# Minibinder design review: a SAM-dependent methyltransferase

The target was a SAM-dependent methyltransferase from Eubacteriales.

Target sequence: MSDLEQKFLQEVTNKAAEAKLICGWDGAHFLAFLQKRGPARAMAEQARRGAVSEAFDRLAAKGRLDLSPEAVASKNDYADLFDDEAVNFFLEVLCEKGYFTAG

Starting binder sequence: ESKAELYERVFREKVAEARRRGFTLLRTGLMAIVEAMDVAVEEAKALGEDPVEALDDVRRVVKEIVEREPEKFRDVADINQ

The predicted pose of the binder on its target:
């Protein structure tokens, strides 16, 4: 696992801990999946299937999609981990929840 | 620096960074919003403030920027349409 992938995994782990406090989502299975496959491959596979992370809808309901792996994967810091197709999917699902728009 | 000035500064810095990487205008704008939101939430937590309100503040700041500079940010403006 690259240093950049380890940084991504650490950030998602930290945000999953906060997500658990907010909406009760236990991220352990998801984090194990990221670790086993590597974050780049794992997130790209979900994007190709059109699947969002398990917590996505719960975080949206709480107005906290900033904690989602999709939001983290959309940051410039991690652009080298994910191809354009994957990032476009992450941005699209955030957009569908109104993440970028004021009221 | 006010919160609004911080969010605008981060947004514009991240737009500039993403443009240097050759991303499209829409992707650049949306990724920069994600970055500004991350900063806003971290500041809110440090001050004991509500992260949800901080996210809304970023949305308002970016909306004003996009409305002021529609030629530069038209693709971002269009997601509200």

All structures and outcomes here were predicted by a model rather than measured, and real binding may differ.

## 1. R to I at position 27

The starting design was the first template, meaning the best design so far. Its R27, in helix 2, formed a salt bridge with target D84 and lay against V87 and L91. With isoleucine there, the design scored far below the template and was dropped. It could not be placed reliably on the target. Isoleucine probably lacked both the charge to pair with D84 and the reach to cover the nonpolar patch beside it.

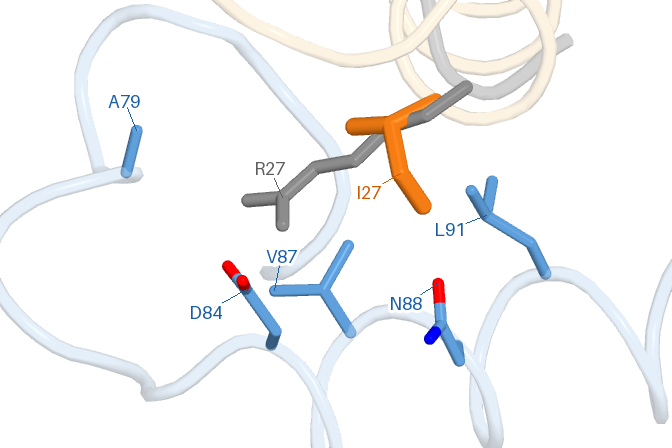
R to I at position 27, overlaid on the template's pose near target D84, V87 and L91, with the old side chain gray, the new one orange and target residues blue. Here and below, any dashes link polar atoms that lie close in one sampled model; the description keeps to bonds found in a majority of the models.

## 2. E to N at position 35

Binder E35, in helix 2, touched target K75 and hydrogen-bonded to the backbone of N76, with its charge near D77. The asparagine variant scored above the template and replaced it. N35 kept the K75 contact and the backbone bond, and added packing and another hydrogen bond with N76. Binder K14 also settled against N76, and binder E17 no longer sat close to D77. A neutral amide likely relieved repulsion while fitting this target loop more closely.

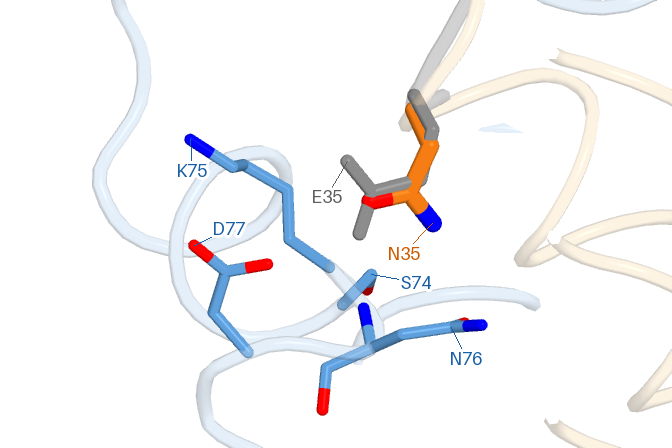
E to N at position 35, with target S74, K75, N76 and D77.

## 3. M to Y at position 31

In the new template, M31 of helix 2 rested against target N76. Tyrosine scored far below it, so methionine stayed. The ring touched target S74, K75, N76 and V87, but binder K14 lost its hold on N76 and binder V34 left target A71. The rigid ring may have made room for itself by displacing its neighbours.

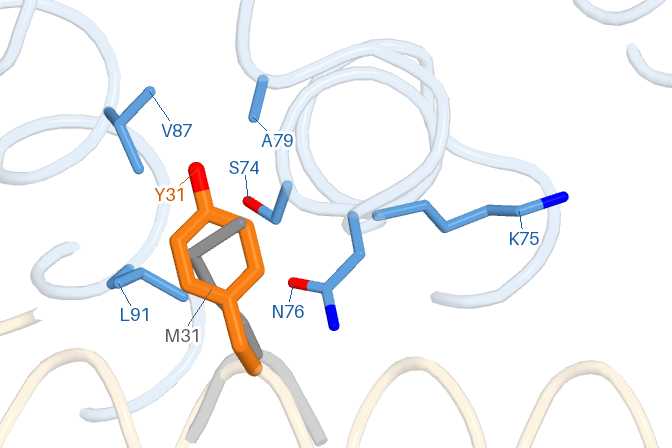
M to Y at position 31, with target S74, K75, N76 and V87.

## 4. V to R at position 41

Binder V41, further along helix 2, lay against target D66. The substitution to arginine scored about level with the template and was not kept. R41 formed salt bridges with target E18 and D66 and touched K15 and L67, but its charge came near those of K15 and R64. Attraction and repulsion plausibly cancelled on this mixed surface.

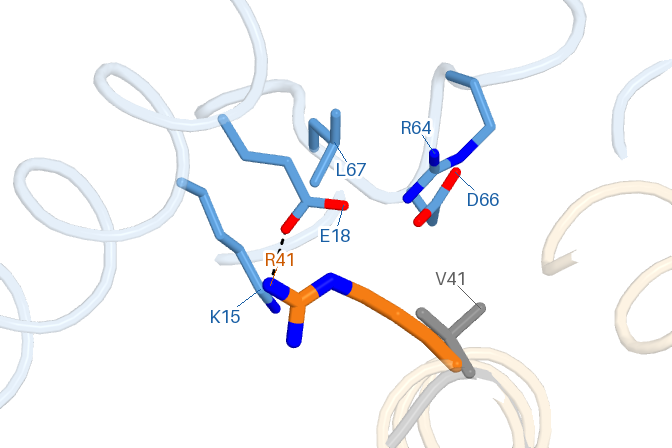
V to R at position 41, with target K15, E18, R64, D66 and L67.

## 5. M to Q at position 31

This step exchanged binder M31, which touched target N76, for a polar residue of similar length. The result scored much like the template, which remained in place. Q31 hydrogen-bonded to the backbone of target S74 and reached L91. A flexible, unbranched side chain apparently fitted where the tyrosine ring had not.

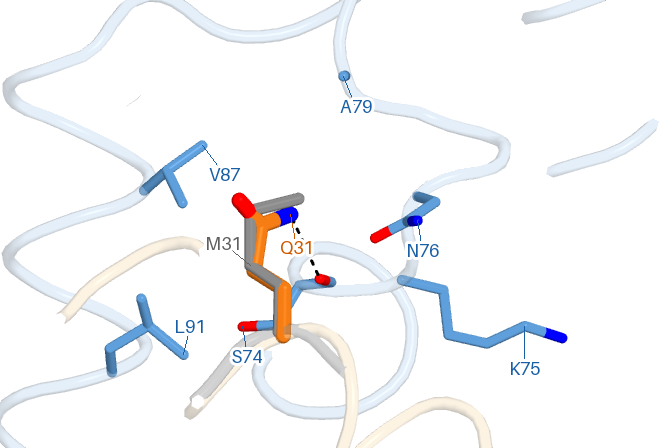
M to Q at position 31, with target S74, N76 and L91.

## 6. N to L at position 80

Binder N80, in helix 4, made a hydrogen bond to the backbone of target A102. Leucine scored neither clearly above nor below the template and was set aside. L80 gave up that bond and leaned on target F100, which suggested an even trade of a polar contact for a nonpolar one.

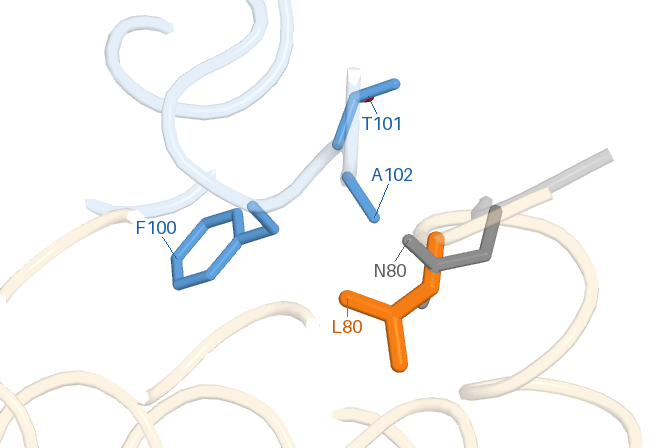
N to L at position 80, with target F100, T101 and A102.

## 7. F to Q at position 23

F23, in the loop between the binder's first two helices, covered target A79. With glutamine, the design scored on a par with the template and was not adopted. Q23 only grazed A79, and binder N35 lost its packing and a hydrogen bond with target N76. Meanwhile, binder K14 gained a salt bridge to target D77 and binder M31 reached target V87, perhaps offsetting those losses.

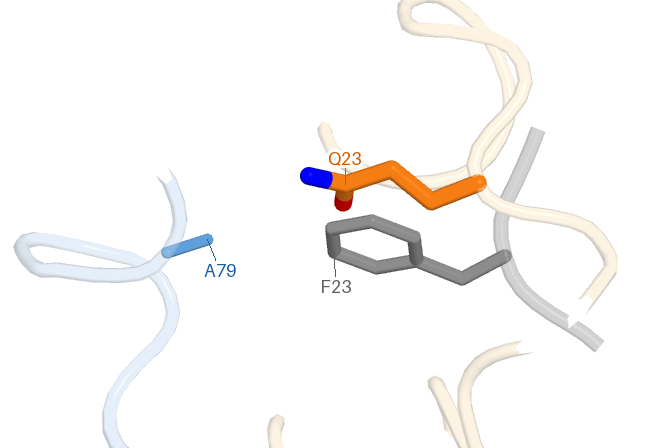
F to Q at position 23, with target A79.

## 8. K to Y at position 45

Binder K45, late in helix 2, formed a salt bridge with target E18. The tyrosine variant scored about the same, and the template kept its lysine. Y45 lay against E18 and hydrogen-bonded to both it and target R64. These contacts seemed to replace the charge pair without improving on it.

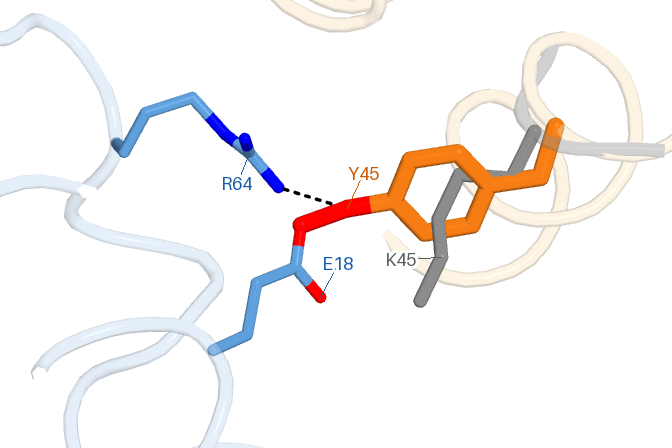
K to Y at position 45, with target E18 and R64.

## 9. E to S at position 17

In helix 1, binder E17 rested on target N76. Shortened to serine, it scored below the template and was not carried forward. S17 hardly reached N76, so glutamate's length was probably useful in enclosing that residue.

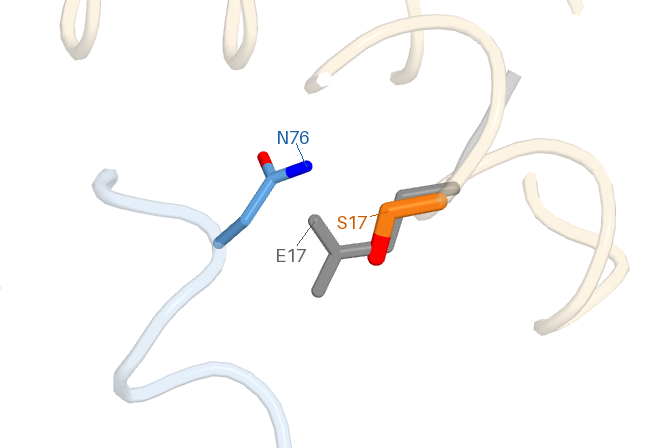
E to S at position 17, with target N76.

## 10. V to N at position 41

Here a small amide replaced binder V41 and its nonpolar contact with target D66. The design scored far below the template and was discarded. Yet N41 still touched D66 and added a hydrogen bond to target R64, while binder K14 gained a salt bridge with target D77. These contacts did not explain the drop. Possibly a short polar group was costly to bury, whereas arginine had offered a nonpolar stem and carried its charge further out.

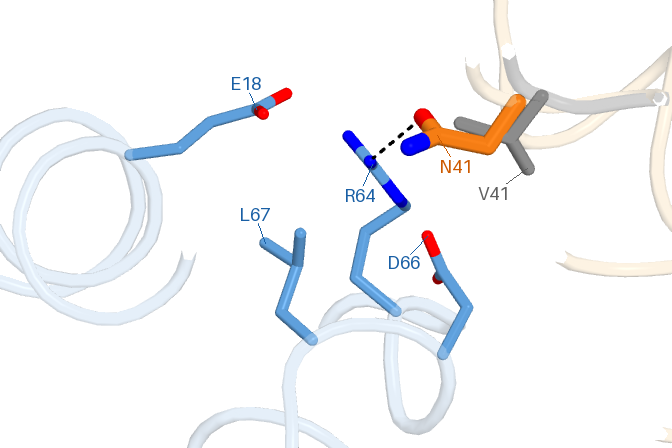
V to N at position 41, with target R64 and D66.

## 11. V to Y at position 34

Binder V34, in the middle of helix 2, nestled among target A71, S74 and F100. Tyrosine scored far below the template, and valine was retained. No dependable arrangement of the complex emerged. The likeliest cause was a ring too large for the space that valine filled.

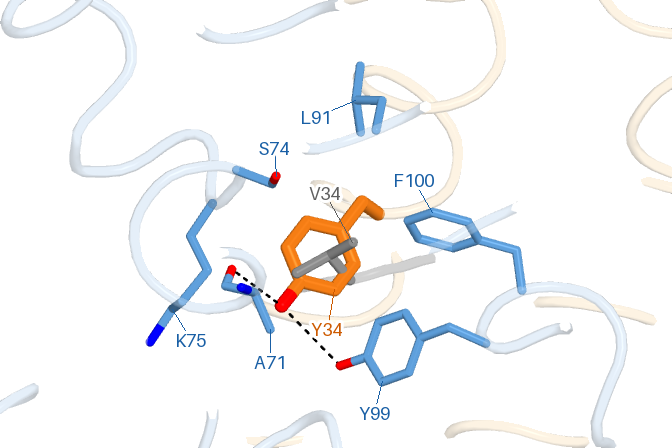
V to Y at position 34, with target A71, S74 and F100.

## 12. D to I at position 38

One turn along, binder D38 formed salt bridges with target K15 and K75, although it also lay near the acidic E11. The isoleucine design scored far below the template and was dropped. Its position on the target was too uncertain to assign contacts. Losing the partner of both lysines presumably outweighed any relief from repulsion by E11.

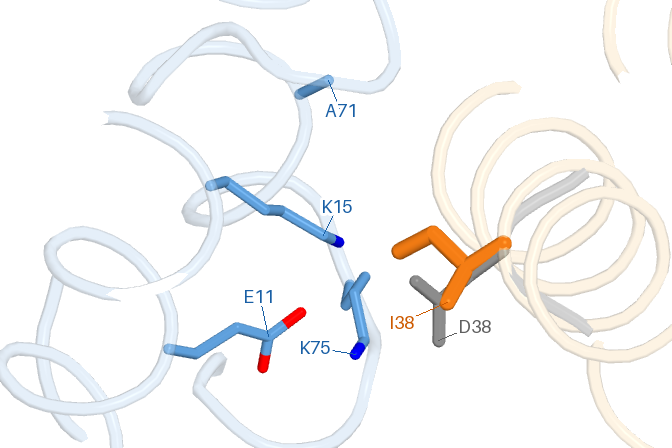
D to I at position 38, overlaid on the template's pose near target E11, K15 and K75.

## 13. R to M at position 21

Binder R21, in helix 1, paired with target D80. Methionine, also long but uncharged, scored far below the template, so arginine stayed. M21 made no salt bridge and only brushed target N76. Binder V34, N35 and V52 also lost their packing against target A71, N76 and R64, respectively. Such scattered losses suggested that the charge pair helped set the binder's overall orientation.

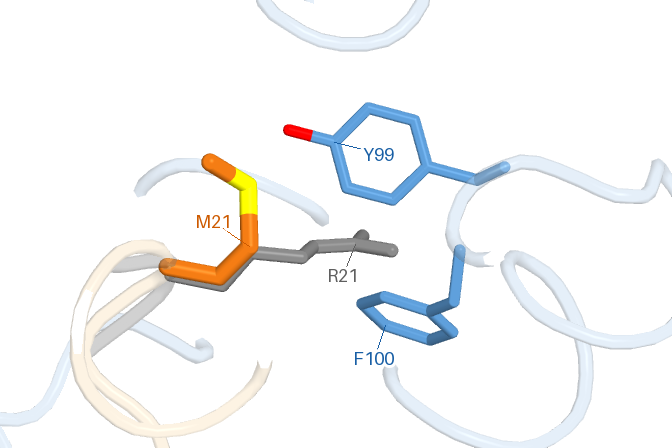
R to M at position 21, with the template binder overlaid on the variant's pose and target Y99 and F100 drawn.

## 14. M to R at position 31

Binder M31, still against target N76, was next exchanged for arginine. This variant scored roughly even with the template and did not replace it. R31 hydrogen-bonded to the backbones of target S74 and K75 and lay along V87 and L91, while binder F23 gained contact with target N76. Together with glutamine and tyrosine, it implied that flexibility mattered more here than polarity or added contacts.

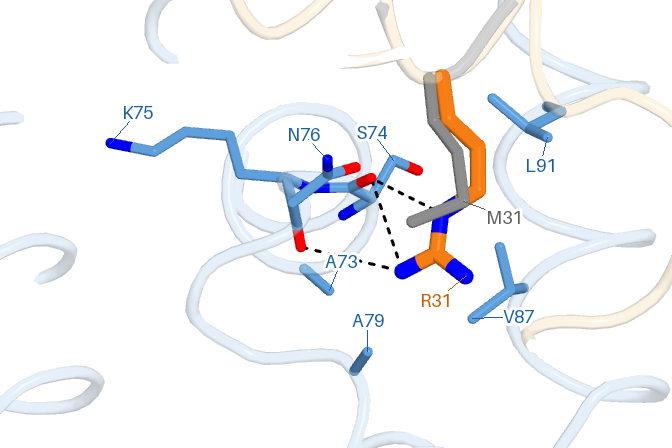
M to R at position 31, with target S74, K75, V87 and L91.

## 15. V to W at position 34

This step put tryptophan in place of binder V34, between target A71, S74 and F100. It scored far below the template and was set aside, with no trustworthy placement on the target. Both aromatic substitutions had now fared badly, which pointed to a size limit at this site.

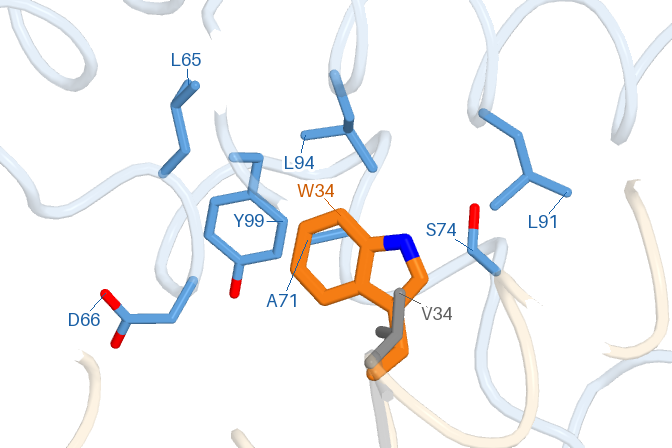
V to W at position 34, overlaid on the template's pose near target A71, S74, L91 and Y99.

## 16. R to E at position 27

Glutamate reversed the charge of binder R27, which paired with target D84 and touched V87 and L91. The variant scored far below the template and was not kept. The prediction did not settle on a reliable complex, probably because an acid facing D84 turned attraction into repulsion.

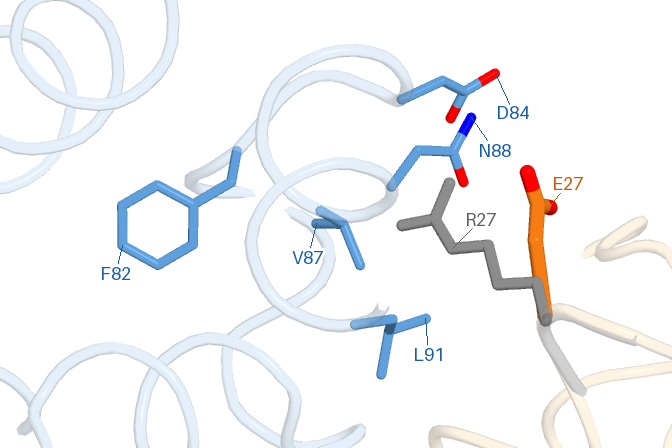
R to E at position 27, overlaid on the template's pose near target D84, V87 and L91.

## 17. N to V at position 80

Binder N80, hydrogen-bonded to the backbone of target A102, was changed to valine. The design scored above the template and became the new one. V80 bonded to A102 backbone to backbone. Since leucine had made no difference, nonpolar character alone was an unlikely explanation. Valine branches close to the main chain and may have favored a shape suited to pairing with the target's tail.

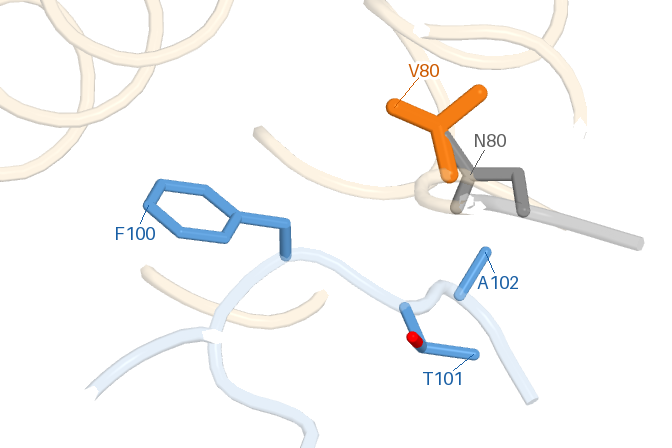
N to V at position 80, with target F100, T101 and A102.

## 18. R to E at position 27

In the template carrying N35 and V80, binder R27 paired with target D84 and touched V87. Glutamate again scored far below the template and was discarded. This time the binder adopted a different pose, with E27 touching and hydrogen-bonding to target H29. The move was consistent with D84 repelling an acid from the original site.

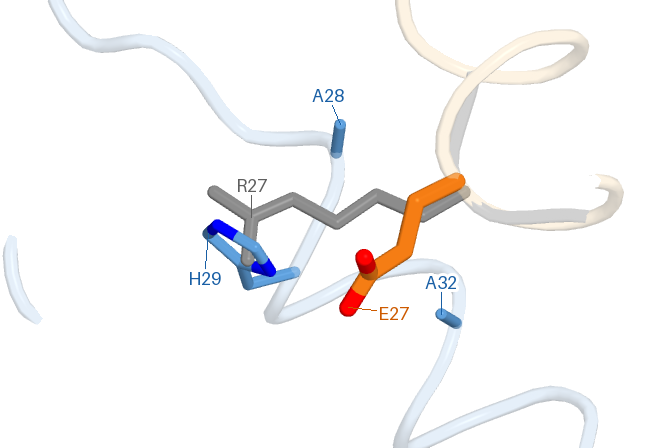
R to E at position 27, with the template binder overlaid on the variant's pose near target A28, H29 and A32.

## The resulting design and what the target wants

The best design came from step 17 and carried two substitutions, E to N at position 35 and N to V at position 80. It scored far above the start, and its interface was predicted with confidence.

Final binder sequence: ESKAELYERVFREKVAEARRRGFTLLRTGLMAIVNAMDVAVEEAKALGEDPVEALDDVRRVVKEIVEREPEKFRDVADIVQ

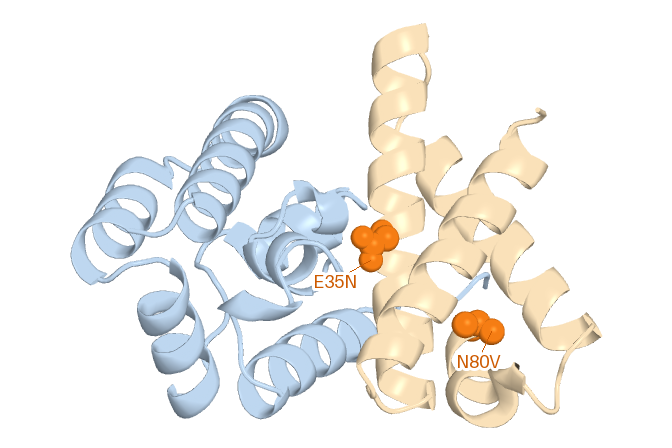
The whole final complex, with the target pale blue, the binder pale orange and the side chains that differ from the start as orange spheres.

The predictions favored a binder with three charged anchors: R21 for target D80, R27 for target D84, and D38 for target K15 and K75. Every substitution tried at these positions was very costly. Between the anchors, they favored a compact nonpolar residue at binder position 34, against target A71, S74 and F100. Nearby, binder L30, I33 and M37 covered the patch formed by target L91, Y99 and F100, although these positions were never varied.

Around target N76, the preferred binder residues were a neutral amide at 35, a side chain longer than serine at 17, and a flexible one at 31, where M, Q and R were comparable. Valine did best at binder position 80, alongside the backbone of target A102. There was more freedom at binder positions 23 (F or Q), 41 (V or R) and 45 (K or Y).

The predictions argued against large aromatic rings at binder positions 31 and 34, an acid at 27 or 35, and asparagine at 41. Extra contacts alone were a poor guide, and the favored designs kept the charged anchors and the close fit around V34 intact.